# Redesigning a nanobody against an Acinetobacter DUF551 protein

The target is a DUF551 domain-containing protein from Acinetobacter.

Target sequence: MDIKEVVKTAILRNSHEWGDEQAEAVLKAINEAGFLVVPAKAQAVPEWISVEDSLPKKNANVLLNVVARRRGKPFSCIGFYSVEPDDEPCFILDDNFTILKGVTHWMPLPDAPQEPAND

Starting nanobody, numbered sequentially rather than by an antibody scheme: QVQLVESGGGLVQAGGSLRLSCAASGATSSILIMTWFRQAPGKEREFVAAVSLSSDRTTYLPSVKGRFTISRDNAKNTVYLQMSSLKPEDTAVYYCGGSTRYYDDLGFRYDYWGQGTQVTVSS

Structure prediction before any mutation:
């Protein structure tokens, strides 16, 4: 994990400190070097999951990769996986509940952008 | 086998509100989706809002999102469209439709349709 390696290097340079004091000194040194420490969530490498390898949880919103059977460029959209008792399982476009054909991959939606906490 | 009856349309000033109702009767247990759509004169039918009766998931046409709310009665035989902040461009005949499955890529197909209710928004 990139943030872990950055912190590890800074900790080693400040190895004479202990606990919270060492962590604060390392964070201060990183900030004084002109870096801002923020959560580096899944922004590093989002990965597509093939529908042949696994399927998303029923009704969870996911990003879908869709390849039309002919002439179509691949495109991405928000949708969900539907499993109803009397129907074949299928992917559904969230915008208007249309069945999507040609879904090849999916990925979980990223978390909402982080905002400063006020409370 | 399923009948849908819309009501609640009428004439309203811009900025006003209306609540449309769609009462379903008959063999309603097979309905998966209830949808509101609309058609203005000389225009094609336009999807407005839908609710999945199996998951309570809702979806809206972007231009009405935040102004319209689809909901249903706990008895599951009536679906509502609460319309707020109405604009003249919302003027149309509003229909409810019921479908036993999610829509395919050939277009919106409704297994059951209502007769429609007129909504007219004056400026």
């Amino acid at each position: 994990m990139d943030i872990k390696e950055v912190v590890k290097t800074a900790i080693l340079r400040n190895s004479h400190e202990w606990g919270d004091e060492q962590a604060e000194a390392v964070l201060k040194a990183i900030n004084e070097a002109g870096f801002l420490v923020v959560p580096a969530k899944a922004q590093a490498v989002p990965e597509w999951i093939s529908v042949e390898d696994s399927l998303p949880k029923k009704n969870a919103n996911v990003l879908l990769n869709v390849v039309a059977r002919r002439r179509g460029k691949p495109f991405s959209c928000i949708g969900f996986y539907s499993v109803e008792p009397d129907d074949e399982p299928c992917f559904i476009l969230d915008d208007n509940f249309t069945i999507l054909k040609g879904v090849t991959h999916w990925m979980p939606l990223p978390d909402a952008p982080q905002e400063p906490a006020n409370d | 086998q399923v009948q849908l009856v819309e009501s609640g349309g009428g004439l309203v000033q811009a900025g006003g509100s209306l609540r449309l109702s769609c009462a379903a009767s008959g063999a309603t247990s097979s309905i998966l989706i209830m949808t509101w759509f609309r058609q203005a004169p000389g225009k094609e039918r336009e999807f407005v809002a839908a609710v999945s009766l199996s998951s309570d998931r809702t979806t809206y046409l972007p231009s009405v999102k935040g102004r319209f709310t689809i909901s249903r009665d706990n008895a599951k035989n009536t679906v509502y469209l609460q319309m707020s902040s109405l604009k003249p461009e919302d003027t149309a005949v509003y229909y409810c439709g019921g479908s036993t499955r999610y829509y395919d890529d050939l277009g919106f197909r409704y297994d059951y349709w209502g007769q429609g209710t007129q909504v007219t928004v004056s400026s």

All structures and binding outcomes here are computed predictions, not measurements.

## L32Y

The binder's L32, in CDR1, rests against the target's E84. With tyrosine in its place, binding is predicted to be poorer. The variant has no reliable docked position, so the cause is unclear, though the larger ring may not fit this arrangement. Leucine stays.

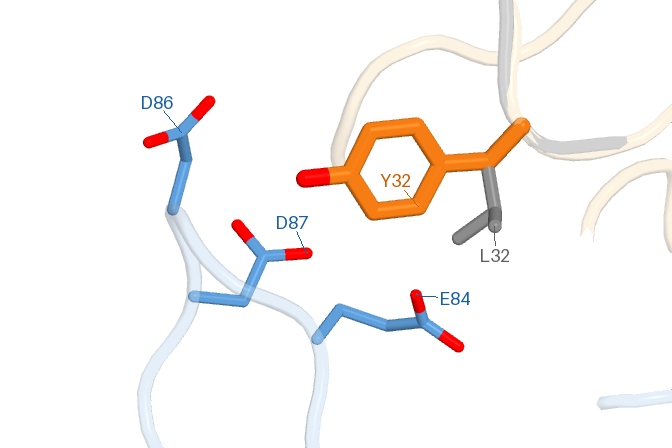
L32Y overlaid on the earlier pose near target E84, D86 and D87, with the old side chain gray, the new one orange and target residues blue. Here and below, any dashes link polar atoms that lie close in one sampled model; some don't hold up in repeat predictions, and the text doesn't count them.

## Y102E

Y102, in the binder's CDR3, lies against target F80, S82, I92, F97 and I99. If it becomes glutamate, the binder is expected to bind worse. No convincing complex emerges, plausibly because a charge is a poor substitute for a ring on this mostly hydrophobic patch.

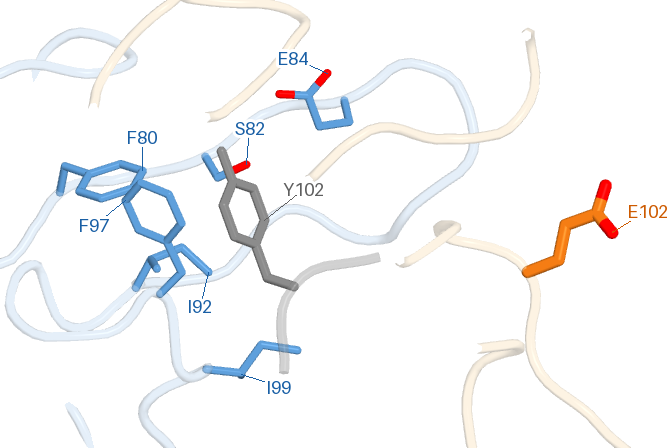
Y102E overlaid on the earlier pose, with target F80, I92, F97 and I99.

## R101I/Y103F/D104E

These changes all fall in CDR3. R101 grazes target D87, D104 grazes T98 and I99, and Y103 touches F97 while forming backbone hydrogen bonds with F97 and I99. The predicted outcome is a steep decline. The binder cannot be placed with confidence, and no single change can be blamed.

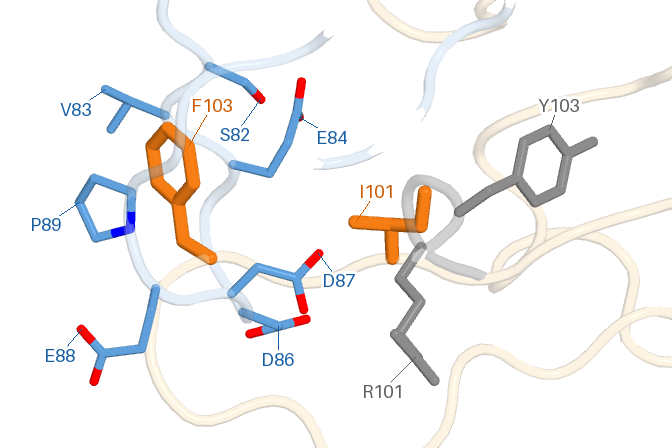
R101I and Y103F overlaid on the earlier pose, near target E84, D87 and E88.

## R57S/T59N/Y102L

In CDR2, R57 forms a salt bridge with target D94, hydrogen-bonds to N61 and the backbone of N59, and leans on F80 and F97. Its neighbor T59 touches F97 and hydrogen-bonds to the backbone of D94 and D95, while Y102 covers the hydrophobic patch.

The variant's computed affinity falls far below the best design so far, and its pose is uncertain. Disturbing several well-connected residues together probably removes too much support.

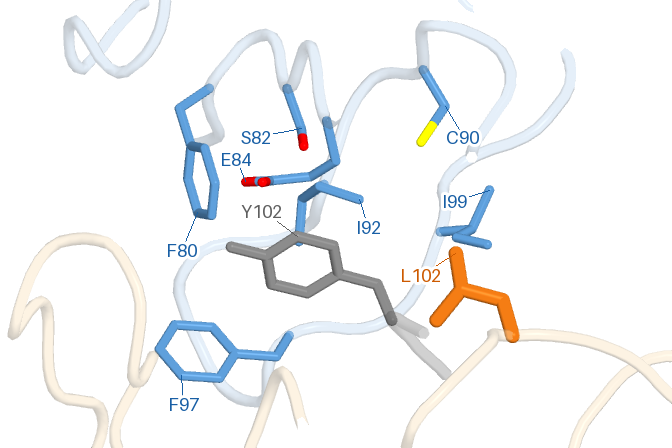
Y102L overlaid on the earlier pose, with target F80, I92, F97 and I99.

## S52I

The binder's small CDR2 residue S52 touches target F97. The prediction is that isoleucine strengthens binding.

I52 reaches F80 as well as F97, and a branched hydrocarbon likely suits these rings better than a hydroxyl does. Elsewhere, binder D104 gains a salt bridge with target K101, while Y102 leaves F80 and Y103 loses its contacts with F97. S52I is carried forward.

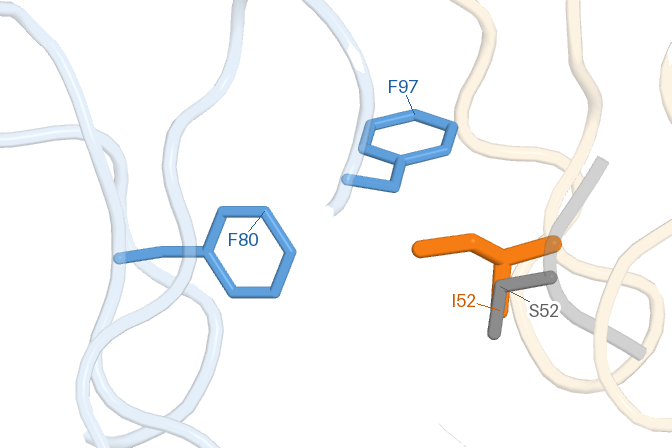
S52I beside target F80 and F97.

## R101L

Back in CDR3, R101 only brushes target D87. With leucine here, binding is likely to be poorer than for the best design so far.

L101 does settle against target E88, C90 and I99, but the binder shifts, and Y102 comes away from S82, I92 and F97. That loss may outweigh the new contacts, so arginine stays.

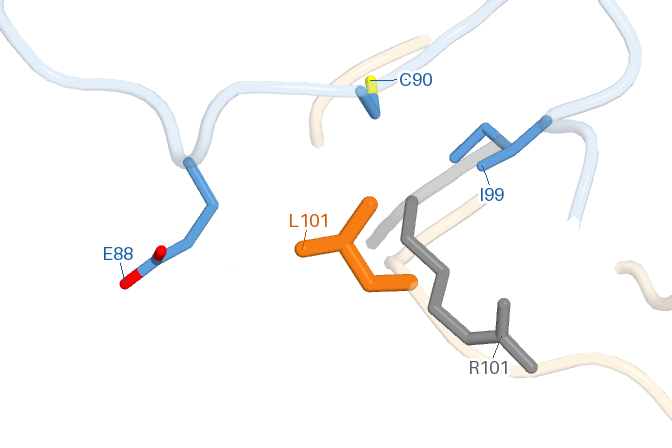
R101L with target E88, C90 and I99, the old binder overlaid on the new pose.

## L32Y/S54K/S99L

Binder L32 rests on target E84, S54 in CDR2 grazes the same residue, and S99 in CDR3 has no consistent contact. With all three changed, the binder is predicted to bind better.

The pose shifts. Y32 hydrogen-bonds to target S82 and lies against E84, D87, C90 and I92. K54 runs along E84, forms a salt bridge with D87 and hydrogen-bonds to the backbone of P85, a natural fit for lysine on an acidic loop. L99 merely skims F97. Binder S55 gains a hydrogen bond to E84, while Y102 leaves S82, I92 and F97.

L32Y was unfavorable alone in the starting design, so its value seems to depend on its surroundings. The credit belongs to the set, and all three changes are kept.

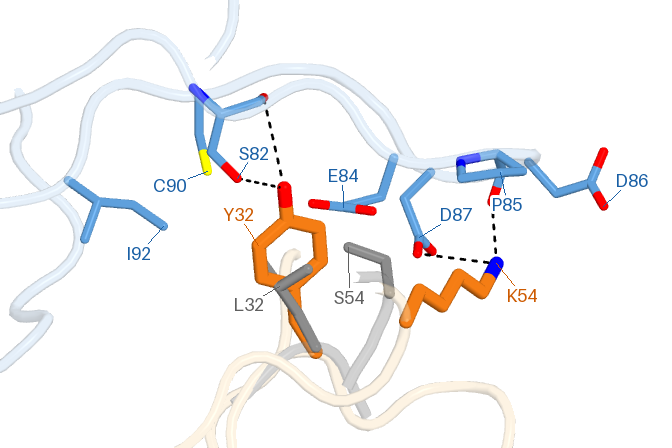
L32Y and S54K with target S82, E84, P85 and D87, the old binder overlaid on the new pose.

## I52L

The binder's I52 now touches target F80, E84 and F97. Swapping it for leucine gives a predicted decline.

L52 keeps the rings but loses E84. In CDR3, G107 loses its backbone hydrogen bond to target K101, and R109 leaves I99. Since the two side chains are isomers, shape seems to matter here as well as hydrophobicity.

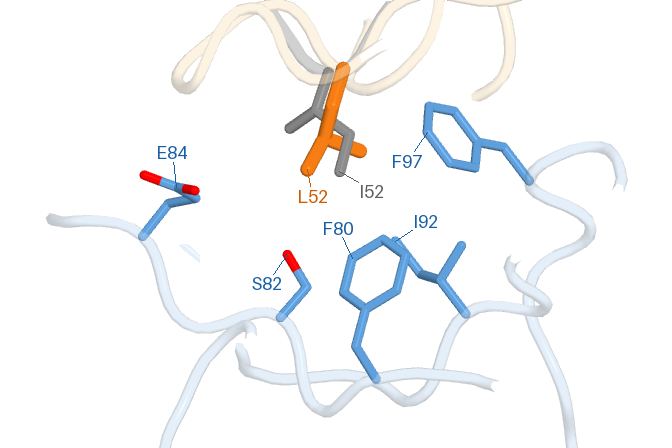
I52L among target F80, E84 and F97.

## K54F

Binder K54 engages target E84, P85 and D87. For the phenylalanine variant, modelled affinity drops sharply.

F54 finds no lasting contact, Y32 loses S82 and D87, and I52 loses E84. A ring cannot replace the salt bridge or hydrogen bond, and lysine's hold on the loop probably helps seat its neighbors too.

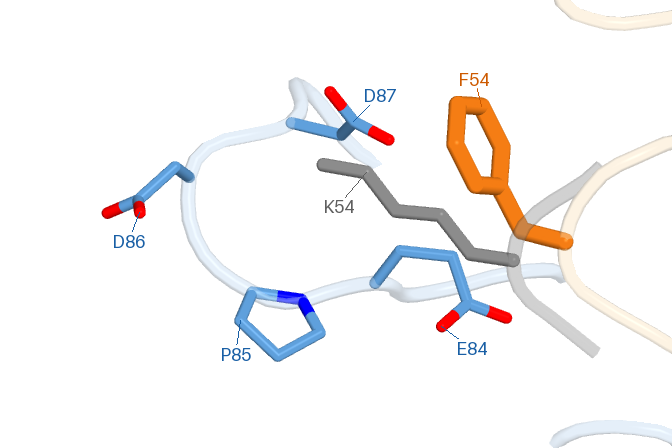
K54F beside the target loop of E84, P85, D86 and D87.

## R57N

Binder R57 spans target N59, N61, F80, D94 and F97. The prediction is that asparagine weakens binding.

N57 retains only F97. Although I52 picks up I92, the CDR3 contacts from G107 and R109 disappear. Asparagine is probably too short to reach arginine's hydrogen-bond partners, and it has no charge to pair with D94.

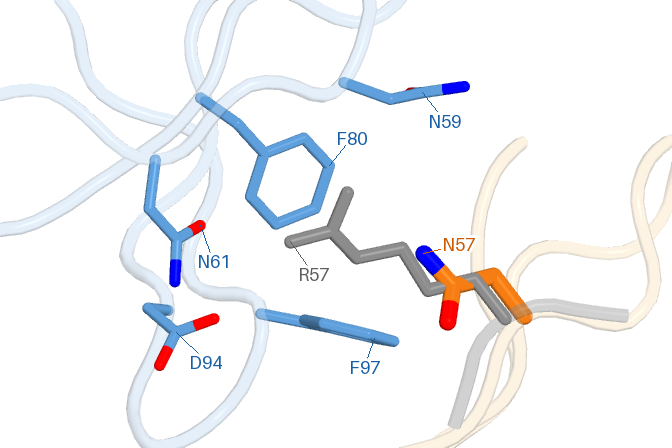
R57N with target N59, N61, F80, D94 and F97.

## S55T

In CDR2, S55 hydrogen-bonds to target E84. If it becomes threonine, binding is expected to be poorer.

Threonine still has a hydroxyl, yet the hydrogen bond is gone and T55 only brushes target N59 and E84. Binder Y32 also loses S82, E84 and D87. The extra methyl group may disturb how the acidic loop sits.

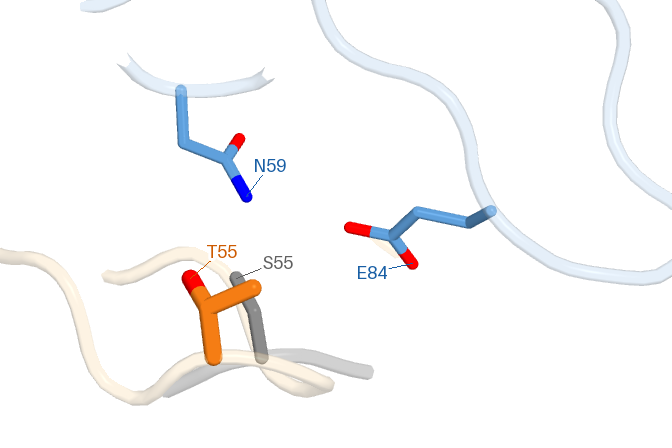
S55T near target N59 and E84.

## I33Y

The binder's I33, in CDR1, sits against target F97 and I99. With tyrosine there, the binder is predicted to bind far worse.

Y33 keeps both contacts and adds a hydrogen bond to the F97 backbone. But CDR3 rearranges, gaining contacts with target T98 and I99 while R101 loses C90 and its hydrogen bond to E88, and G107 loses K101. The bulky ring may be pushing that loop out of place.

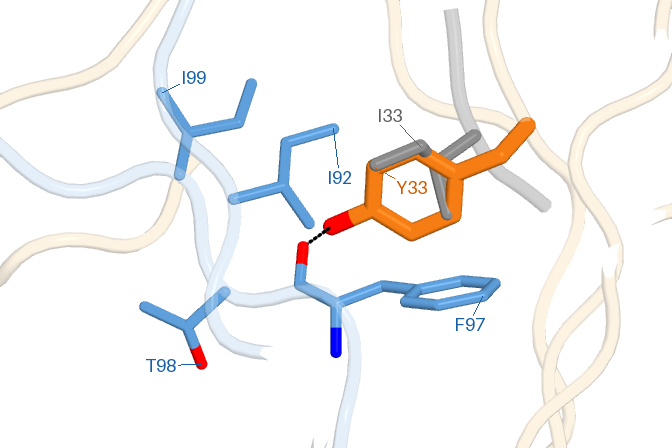
I33Y with target I92, F97, T98 and I99.

## R101L

In the best design so far, binder R101 hydrogen-bonds to the backbone of target E88 and P89 and lies against E88 and C90. Changing it to leucine in this setting brings a predicted improvement.

L101 gives up the hydrogen bonds but fits against E88, C90 and I99. Y32 loses I92, and G107 loses its bond to target K101. The earlier R101L design made the same leucine contacts while displacing Y102. Here Y102 has already left those partners, so the hydrophobic gain may come more cheaply. The change is kept.

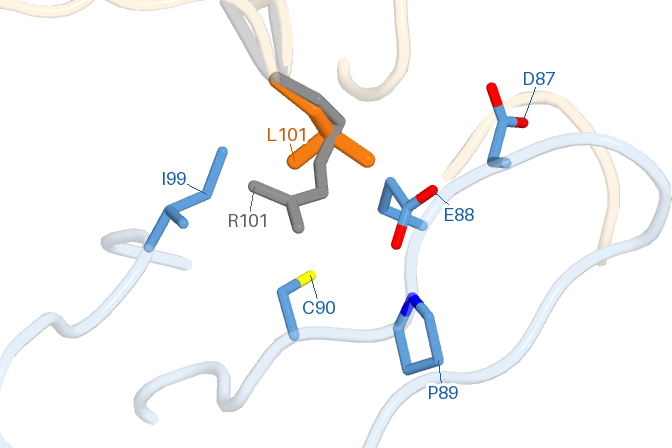
R101L with target E88, P89, C90 and I99.

## A50E

Binder A50, in CDR2, touches target F97. The glutamate variant's computed affinity is far lower, and no dependable pose is found. A larger, charged side chain is probably hard to accommodate against this ring, so alanine stays.

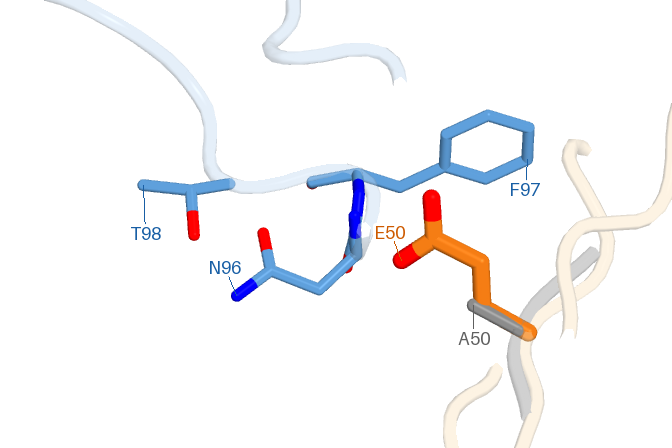
A50E overlaid on the earlier pose, with target N96, F97 and T98.

## L101F

The binder's L101 contacts target E88, C90 and I99. Phenylalanine is predicted to weaken binding.

F101 keeps E88 and C90 but trades I99 for D87, while Y32 regains I92. Exchanging a hydrophobic partner for an acidic one is likely a poor bargain for a nonpolar ring.

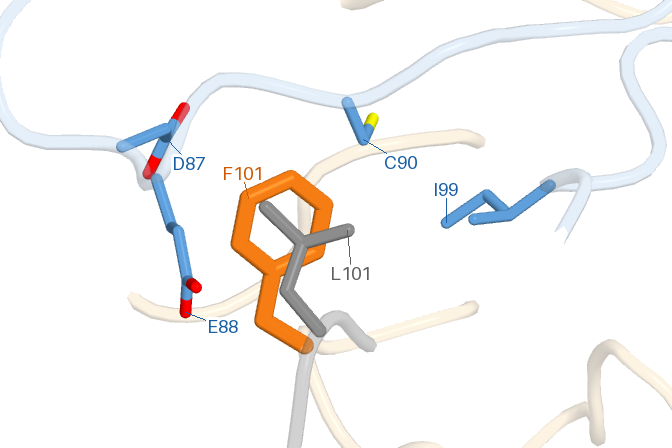
L101F with target D87, E88, C90 and I99.

## L101P

Starting again from L101 and its contacts with target E88, C90 and I99, this design substitutes proline. Binding is likely to be poorer.

P101 scarcely reaches E88 and I99. Binder I33 and R109 also lose I99, and Y103 loses target K101. Proline's short reach and constrained backbone may both work against CDR3.

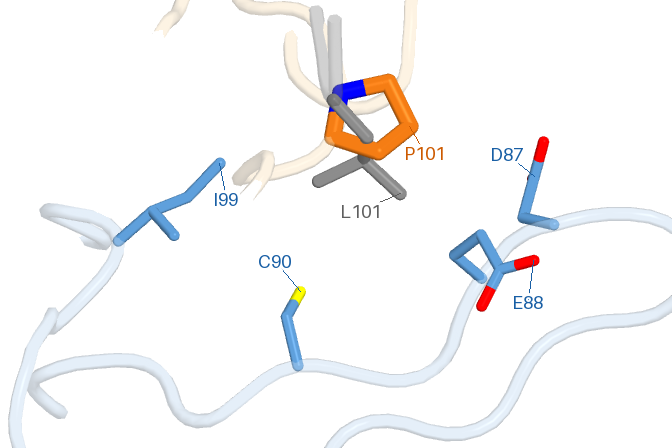
L101P with target D87, E88, C90 and I99.

## What this target wants from a binder

The best design overall carries L32Y/S52I/S54K/S99L/R101L. It has a confidently modelled interface and is predicted to bind far better than the starting nanobody.

Final sequence: QVQLVESGGGLVQAGGSLRLSCAASGATSSIYIMTWFRQAPGKEREFVAAVILKSDRTTYLPSVKGRFTISRDNAKNTVYLQMSSLKPEDTAVYYCGGLTLYYDDLGFRYDYWGQGTQVTVSS

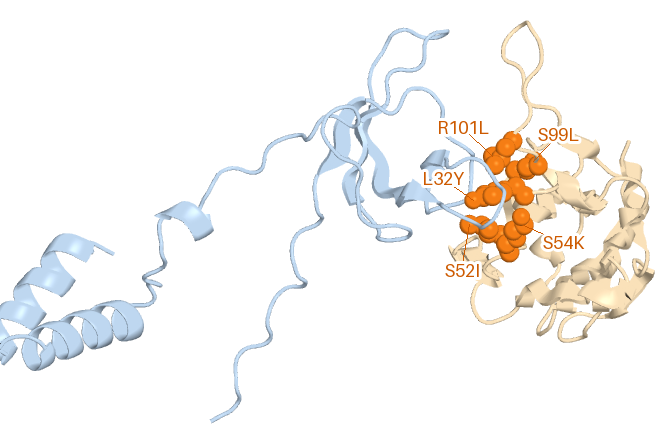
The final complex, with the target pale blue, the binder pale orange and the side chains that differ from the start as orange spheres.

The predictions favor closely fitting nonpolar side chains on the target's F80, C90, F97 and I99. That means binder A50, isoleucine at 33 and 52, and, once the other changes are in place, leucine at 101.

Around this patch they favor specific polar partners. Binder K54 and S55 hold the acidic loop from E84 to D87, with Y32 alongside bonding to S82. R57 reaches target D94, N59 and N61, and T59, never changed alone, bonds to the backbone of D94 and D95.

The predictions argue against putting glutamate on the hydrophobic patch, shortening R57, placing rings at 33 or 54, or using phenylalanine or proline at 101. Even close substitutes such as I52L and S55T are disfavored. Rejected changes can still deserve another look, since the favored residue at 101 depends on the rest of the binder.